The target is a KOW domain-containing protein from Stentor coeruleus.

Target sequence: MMSSHLSKDLKDKHGVRAMPIRRGDEVIVVRGQNKSHAGKVIAVYRKRFCIHIERYTKEKSNGQTVPVPVHTSNVFITKLKMTEDRKNLIERKAQNRRDKGKWAKKDIAGVD

Starting nanobody, numbered sequentially along its chain: EVQLVESGGGLVQPGGSLRLSCAASDYLSNYIALGWYRQAPGKGREFVAAIILEEIISYADSVKGRFTISRDNSKNTVYLQMNSLRAEDTAVYYCAAIRKSDITKRYWGQGTQVTVSS

In silico complex, binder last:
């Protein structure tokens, strides 16, 4: 699954650590050549595990401007594009994390 | 409108130290990225260091181990401690910031000159 980490604010808000990256999400680059570049994801290339980010381009030797590919492990999601299916995915992932916590806590506390 | 004011530049001998300060006009928690770039004469601006998402610290390879970025939230100020300075560190150093509210715009300070020479 082609996922990126959420910012701390988003992790705290939604109770999940990472989400599959999607066109329309806002991200910031934290590793690689152009650290601290922030922008909207304009394309996702799942076979290459890379994305294109708004206004993140380079000029080729022939004068053409092309997007710079960015690997999803090099970005954090700072704003999620919310759709109904995405809200459902977030809720399901957050519930699974809570259920794991209940299991671990029950295992410890289930001994009288 | 974001205002960034750098200070702390100057002339220093090789091996010396300087601490740069960047005072921001707004709370540091309002920024997704805060950091430093530098520009030597005849060269483009290059990344030096940044605090990203309030906790991810990143350095250019050329300064790693010698420079330390830090912040004081109560003073809305970001610092760059520069140790073991070399002639190639000579440049105008710029504070740069991106707001959480508008990630499409990077703000720049006016710059502070750092000169390393004997």
């Amino acid at each position: 699954m082609m996922s990126s980490h959420l910012s701390k604010d988003l992790k705290d808000k939604h109770g999940v650590r990472a989400m599959p990256i999607r066109r329309g999400d806002e991200v910031i680059v934290v590793r690689g050549q152009n650290k601290s570049h922030a922008g909207k994801v304009i394309a996702v290339y799942r076979k290459r595990f890379c994305i294109h980010i708004e206004r993140y381009t380079k000029e080729k030797s022939n004068g053409q401007t092309v997007p710079v590919p960015v690997h999803t492990s090099n970005v954090f999601i700072t704003k999620l594009k919310m759709t109904e299916d995405r809200k459902n995915l977030i809720e399901r992932k957050a519930q699974n994390r809570r259920d794991k916590g209940k299991w671990a806590k029950k295992d410890i506390a289930g001994v009288d | 409108e974001v205002q960034l004011v750098e200070s702390g530049g100057g002339l220093v001998q090789p091996g010396g130290s300087l601490r740069l300060s960047c005072a921001a006009s707004d709370y540091l928690s309002n920024y997704i990225a805060l950091g430093w770039y530098r520009q030597a004469p005849g060269k483009g601006r290059e990344f030096v260091a940044a605090i990203i998402l309030e906790e991810i610290i990143s350095y250019a390879d050329s300064v790693k181990g010698r420079f330390t970025i830090s912040r004081d939230n109560s003073k809305n100020t970001v610092y760059l401690q520069m140790n073991s300075l070399r002639a190639e560190d000579t440049a105008v150093y710029y504070c740069a910031a991106i707001r959480k509210s508008d990630i499409t715009k990077r703000y720049w300070g006016q710059g502070t000159q750092v000169t390393v020479s004997s």

All structures and binding outcomes described here are computed predictions, not measurements.

## Position 32

What happens with aspartate in place of Ile32, in the nanobody's CDR1? Predicted binding is essentially unchanged. Isoleucine rests against Ile28 and Thr78 on the target's strands, whereas aspartate hardly reaches them. Since a charge can replace the hydrocarbon at so little cost, this packing probably contributes little. The starting nanobody remains our template, the design on which further mutations are made.

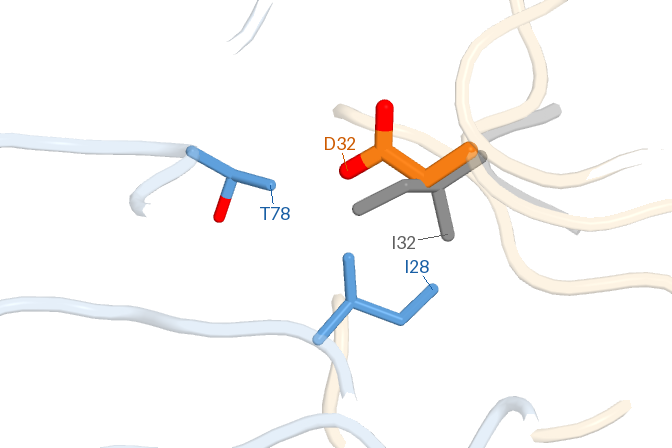
Aspartate in place of Ile32 beside target Ile28 and Thr78, with the old side chain gray, the new one orange and target residues blue. In every panel, a dashed line is a polar contact in that particular model; only those that persist from model to model count as bonds in the text.

## Positions 56 and 103

How about arginine in place of Ile56 in CDR2, with valine in place of Ile103 in CDR3? Predicted affinity is lower. Arginine still lies against target Val30 and Phe76, but brings a charge to a hydrophobic patch. The shorter valine keeps target Glu26 and Ala38 but loses Gly39, and a backbone hydrogen bond from binder Tyr59 to target Lys35 disappears. Either mutation could be responsible, and neither is kept.

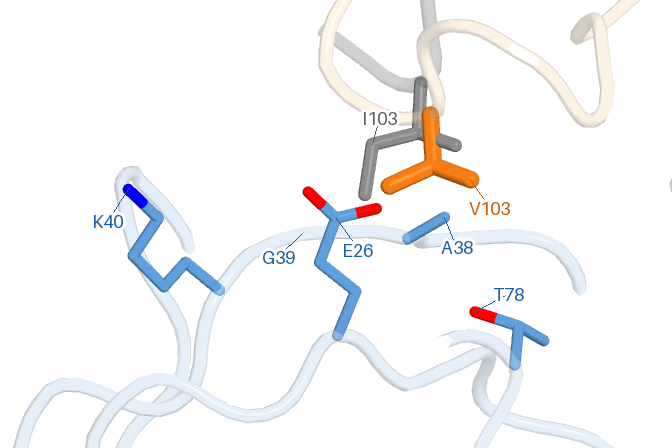
Valine in place of Ile103, near target Glu26, Ala38 and Gly39.

## Positions 33 and 53

What do we expect from serine in place of Ala33 in CDR1 and aspartate in place of Leu53 in CDR2? Predicted binding is improved, and both mutations enter the template.

Alanine only grazes the target, while serine's hydroxyl forms a hydrogen bond to target Ser36, which loses its bond to binder Tyr37. Leucine lies against target Ser7, Ile28 and Phe76; aspartate instead settles against the target's Ser7 and Lys8 and accepts a hydrogen bond from the Lys8 backbone. A carboxylate suits the exposed amide at the start of a helix, although we cannot separate its contribution from serine's. Binder Glu54 also ends up near the like charge of target Asp9.

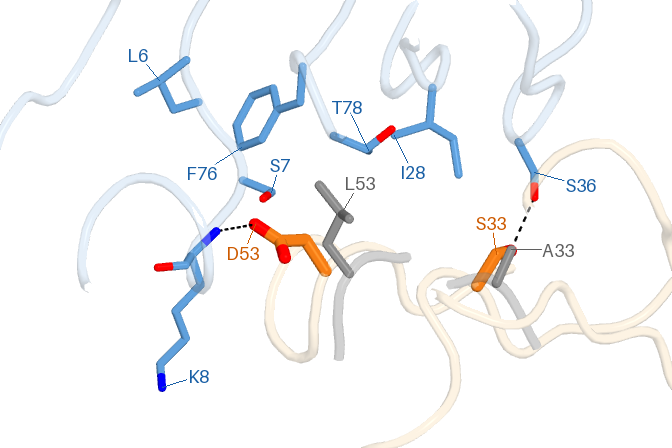
Aspartate in place of Leu53 and serine in place of Ala33, with target Ser7, Lys8, Ile28, Ser36 and Phe76.

## Position 54

Does glutamine in place of Glu54 in CDR2 make a difference? The modelled interaction stays about as strong. The neutral amide removes the negative charge next to target Asp9, but only brushes that residue and target Lys8. The apparent repulsion may therefore cost little, and the template keeps glutamate.

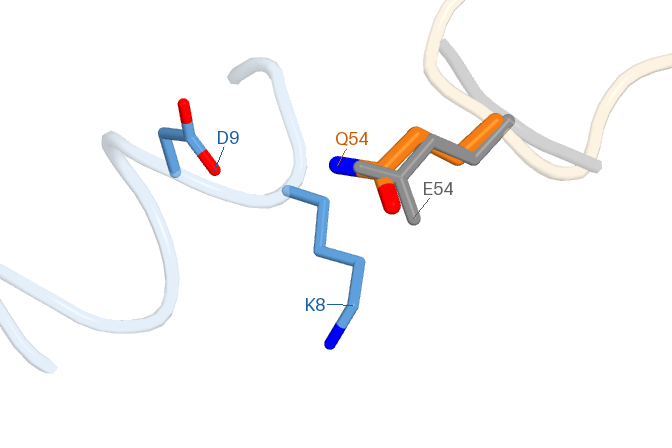
Glutamine in place of Glu54, beside target Lys8 and Asp9.

## Position 106

And if CDR3 carries lysine in place of Arg106? Predicted affinity is about the same. Arginine hydrogen-bonds to both the backbone and the side chain of target Ser36, while lysine keeps the charge but scarcely meets that residue. Those bonds appear dispensable, perhaps because water can replace them. Arginine stays.

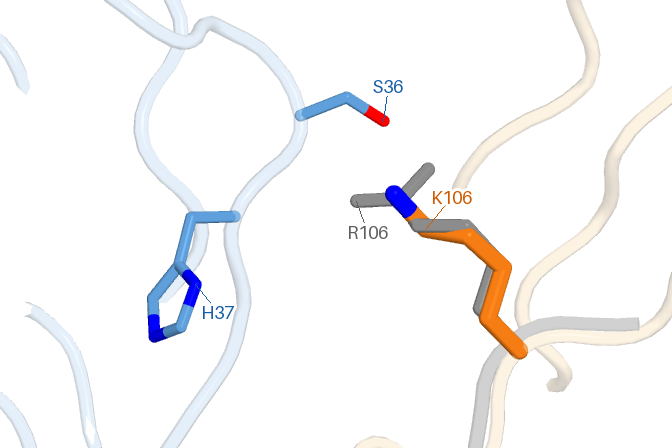
Lysine in place of Arg106, near target Ser36 and His37.

## Position 58

What follows from alanine in place of Ser58 in CDR2? The result is a predicted gain, and alanine joins the template. Both residues sit against target Lys35, but only serine hydrogen-bonds to the backbone of target Val30, so the contacts alone do not explain the outcome. One possibility is that stripping water from the hydroxyl costs more than its bond repays.

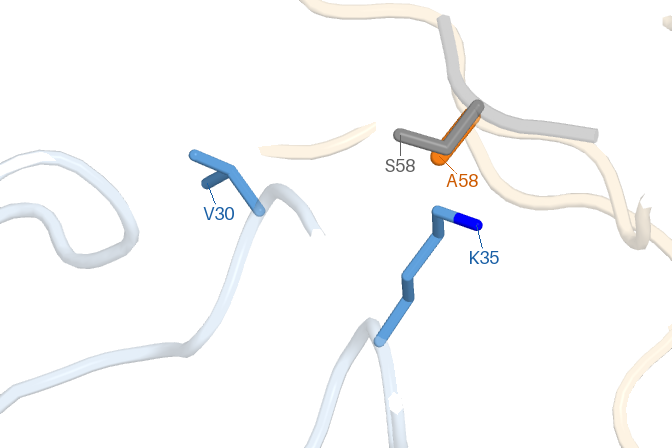
Alanine in place of Ser58, with target Val30 and Lys35.

## Positions 53, 98 and 106

Suppose we combine glutamate in place of Asp53 with two CDR3 mutations, serine in place of Ile98 and asparagine in place of Arg106: what then? Predicted binding is sharply reduced. In the template, Asp53 bonds to the backbone of target Lys8, Arg106 bonds to target Ser36, and Ile98 skims target Ser36 and Ala38. The new design cannot be placed reliably on the target, so there are no new contacts to explain the loss. The template stands.

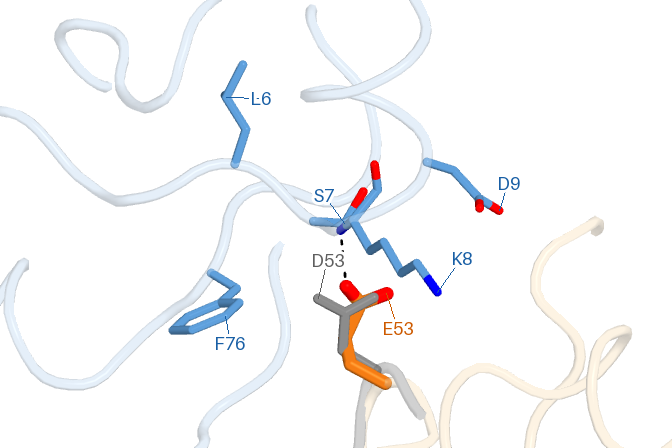
Glutamate in place of Asp53, with target Ser7, Lys8, Asp9 and Phe76.

## Position 33

How does the nanobody fare with tyrosine in place of Ser33? The modelled interaction gets weaker. The ring leans on target Ser36 without serine's hydrogen bond, and binder Ile52 loses its contact with that same residue. Binder Tyr37 regains its bond to target Ser36 and binder Asp53 reaches target Phe76, but these do not make up the difference. A bulky ring seems to crowd this spot, so serine stays.

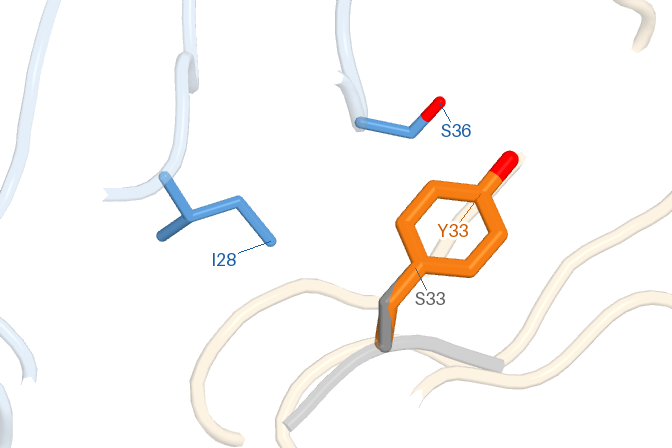
Tyrosine in place of Ser33, beside target Ile28 and Ser36.

## Positions 33 and 104

What about phenylalanine in place of Ser33, together with tryptophan in place of Thr104 in CDR3? There is a large predicted loss, and neither is adopted. Phenylalanine behaves like tyrosine, trading the hydrogen bond to target Ser36 for packing, with the same changes at binder Tyr37, Ile52 and Asp53.

Threonine only grazes target Arg55, whereas tryptophan spreads over the target's Gly39, Lys40 and Glu54. More contact is thus no guarantee of higher predicted affinity. The ring at position 33 is probably part of the cost, but tryptophan's share is unknown.

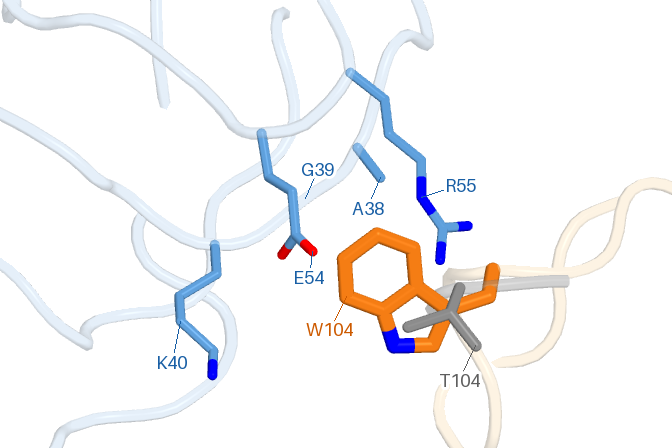
Tryptophan in place of Thr104, near target Gly39, Lys40, Glu54 and Arg55.

## Positions 52 and 103

Where do we land with tryptophan in place of Ile52 in CDR2 and tyrosine in place of Ile103? Predicted affinity is far lower, and no dependable bound arrangement emerges. In the template, Ile52 nestles among target Ile28, Val30 and Ser36, while Ile103 covers target Glu26, Ala38 and Gly39. Large rings may not fit against these strands, though we cannot tell which mutation matters more. Both isoleucines remain.

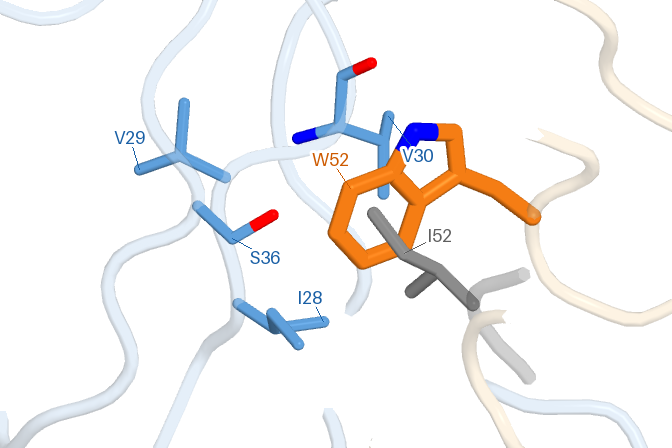
Tryptophan in place of Ile52, with target Ile28, Val30 and Ser36.

## Positions 31, 53 and 58

What is the effect of phenylalanine in place of Tyr31 in CDR1, leucine in place of Asp53 and serine in place of Ala58? The modelled interaction gets much weaker, so the template is retained.

Neither ring at position 31 makes lasting contact with the target. Leucine returns to target Ser7, Ile28 and Phe76 and gives up the bond to the Lys8 backbone, while serine bonds again to the backbone of target Val30. Binder Glu54 no longer sits close to target Asp9, yet that does not rescue the design. Undoing two adopted mutations is the likeliest cause, although an indirect effect of position 31 remains possible.

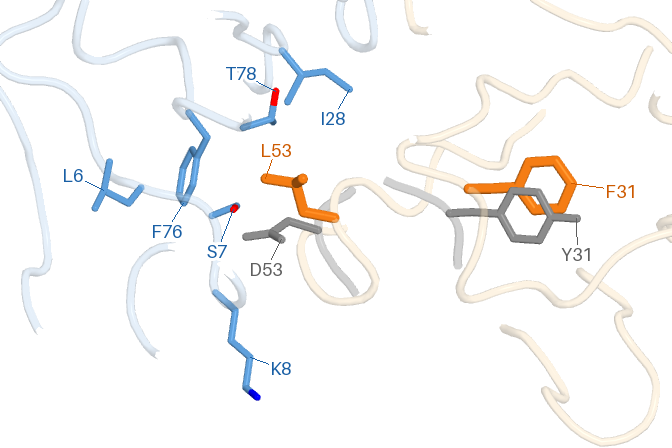
Leucine in place of Asp53 and phenylalanine in place of Tyr31, with target Ser7, Lys8, Ile28 and Phe76.

## Position 52

What does threonine in place of Ile52 do on its own? Predicted binding is greatly reduced, leaving the nanobody without a trustworthy position on the target. Threonine is branched like isoleucine, but shorter and polar. It presumably covers the target's hydrophobic Ile28 and Val30 less well and presents them with a hydroxyl. This time the loss belongs to a single mutation, which marks Ile52 as an anchor. We keep it.

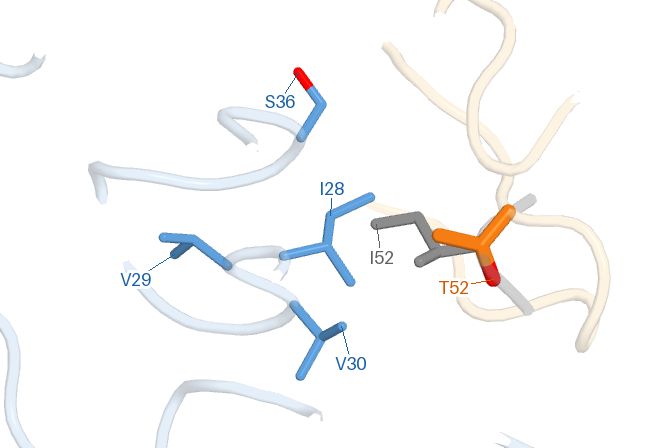
Threonine in place of Ile52, with target Ile28, Val30 and Ser36.

## Positions 33 and 53 revisited

How do aspartate in place of Ser33 and glutamate in place of Asp53 work together? They bring a large predicted loss and are set aside. Asp33 keeps the hydrogen bond to target Ser36 and adds contact with target Ile28. Glu53 still touches target Ser7 and bonds to the Lys8 backbone, but no longer packs against Lys8.

The nanobody also shifts, taking its Ile32 off target Ile28 and its Glu54 away from target Asp9. The added charge at 33 or the extra length at 53 may force a poorer fit even though the hydrogen bonds survive.

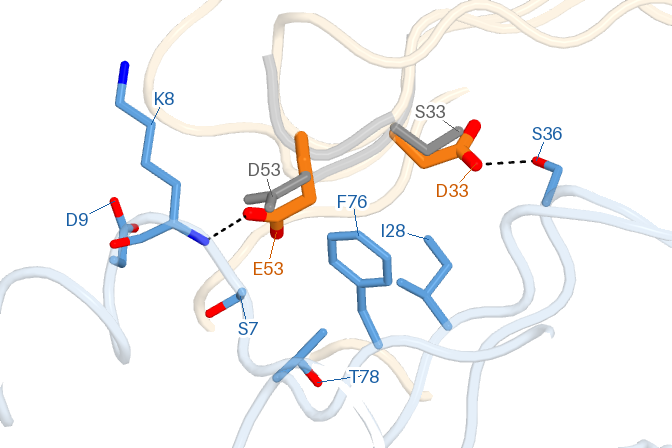
Glutamate in place of Asp53 and aspartate in place of Ser33, with target Ser7, Lys8, Ile28 and Ser36.

## Position 100

Which way does valine in place of Lys100 in CDR3 take us? Predicted affinity is lower. Lysine forms a salt bridge with Asp9 on the target's helix, while the short, uncharged valine finds no regular partner. Losing that charge pair is the natural explanation, and lysine stays in the template.

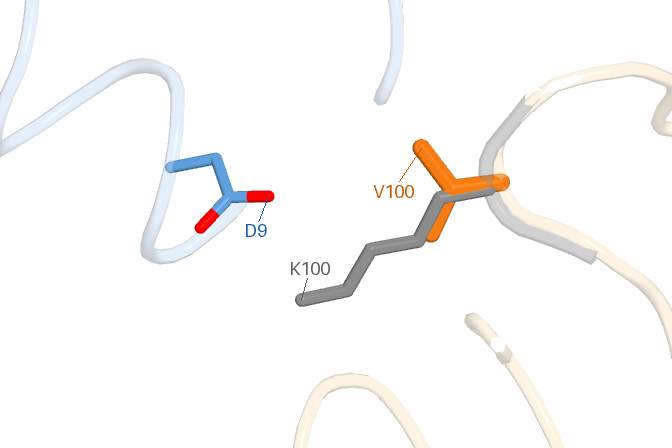
Valine in place of Lys100, with target Asp9.

## Positions 54 and 106

What should we make of aspartate in place of Glu54 alongside tyrosine in place of Arg106? Predicted binding is reduced. The shorter acid withdraws from target Asp9 and makes no persistent contact. Tyrosine exchanges arginine's bonds to target Ser36 for a bond to the backbone of target Ala38, against which binder Ile98 now rests.

Lysine also gives up the Ser36 bonds, at little cost, so the issue here may be the missing positive charge or the ring's bulk. The mutation at 54 could contribute too. Neither is carried forward.

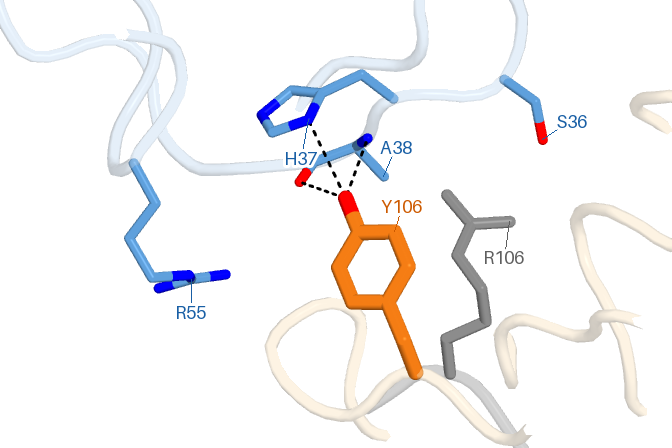
Tyrosine in place of Arg106, near target Ser36, His37 and Ala38.

## Positions 53, 98 and 103

What comes of asparagine in place of Asp53, valine in place of Ile98 and threonine in place of Ile103? Predicted affinity is much lower, and the template stays as it is.

Asparagine preserves the contacts with target Ser7 and Lys8, including the backbone bond, but lacks a negative charge beside the lysine. Valine loses isoleucine's faint touch on the target. Threonine replaces packing across target Glu26, Ala38 and Gly39 with a hydrogen bond to Glu26, and binder Glu54 comes to lie against target Lys8. The lost charge and the lost hydrophobic cover are both plausible causes.

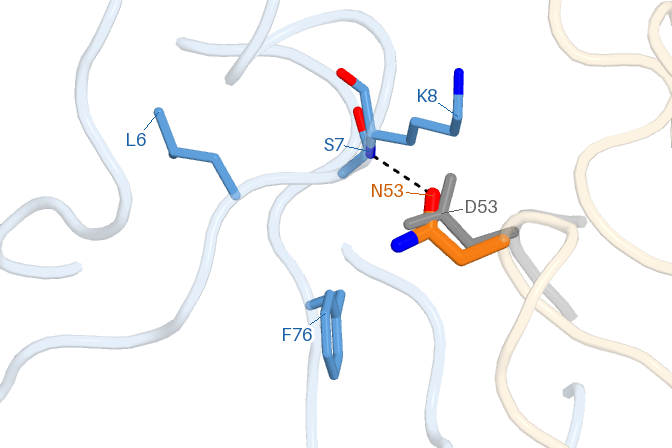
Asparagine in place of Asp53, beside target Ser7, Lys8 and Phe76.

## Positions 55, 56 and 59

What if CDR2 takes aspartate in place of Glu55, phenylalanine in place of Ile56 and lysine in place of Tyr59? The modelled interaction gets stronger, and all three mutations pass into the template.

Glu55 has no stable partner, but Asp55 forms a salt bridge with target Lys8. Phenylalanine keeps isoleucine's contacts with target Val30 and Phe76 and extends to Arg31, while binder Asp53 now also meets target Phe76. Lysine, like the tyrosine it replaces, only brushes target Lys35. The charge pair and the broader hydrophobic surface are the likely contributors, though neither is tested alone.

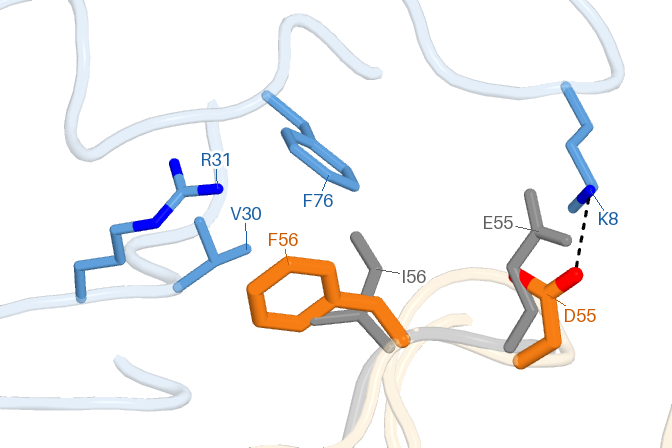
Phenylalanine in place of Ile56 and aspartate in place of Glu55, with target Lys8, Val30, Arg31 and Phe76.

## Positions 52 and 104

How does the design respond to valine in place of Ile52 and isoleucine in place of Thr104? We see a predicted loss, so neither is kept. Valine holds on to target Ile28 and Val30 but falls short of Ser36, while position 104 hardly engages target Arg55 with either residue. The shorter side chain at 52 is the more likely cause. Its hydrophobic character may explain why the loss is milder than with threonine there.

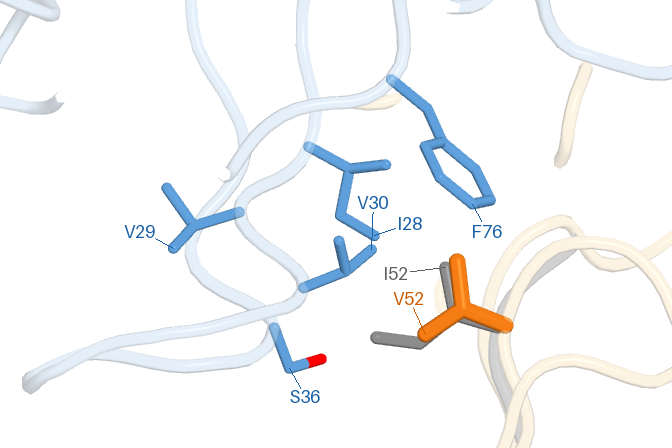
Valine in place of Ile52, among target Ile28, Val30 and Ser36.

## What this target wants from a binder

The best design carries serine in place of Ala33, aspartate in place of Leu53, aspartate in place of Glu55, phenylalanine in place of Ile56, alanine in place of Ser58 and lysine in place of Tyr59. Its predicted affinity is far higher than the starting nanobody's, and its interface is modelled with confidence.

Final sequence: EVQLVESGGGLVQPGGSLRLSCAASDYLSNYISLGWYRQAPGKGREFVAAIIDEDFIAKADSVKGRFTISRDNSKNTVYLQMNSLRAEDTAVYYCAAIRKSDITKRYWGQGTQVTVSS

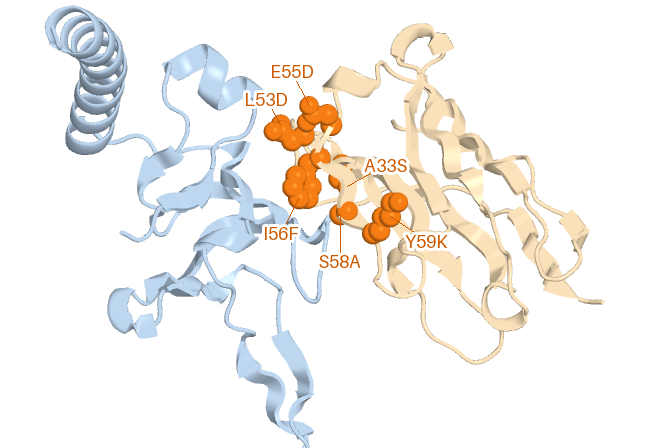
The whole final complex, with the target pale blue, the binder pale orange and side chains that differ from the start as orange spheres.

Over the target's strands, the predictions favor hydrophobic side chains of well-matched size. The clearest case is binder Ile52, against target Ile28, Val30 and Ser36. Combined mutations also point to phenylalanine at 56, over target Val30 and Phe76, and isoleucine at 103, over target Glu26, Ala38 and Gly39. Small residues are preferred nearby: serine at 33 to bond with target Ser36, and alanine at 58 against target Lys35.

At the target's helix, the predictions favor complementary charges, with binder Asp53 and Asp55 at target Lys8 and binder Lys100 at target Asp9. Binder positions 32, 54 and 106 allow some freedom, accepting aspartate, glutamine and lysine respectively.

The predictions argue against a polar residue like threonine at 52, an aromatic ring at 33 and removal of the charge at 100. Less directly, since those mutations come in combinations, they also discourage resizing Ile52 or Ile103, replacing Asp53 even with a close relative, and placing arginine at 56 or tyrosine at 106.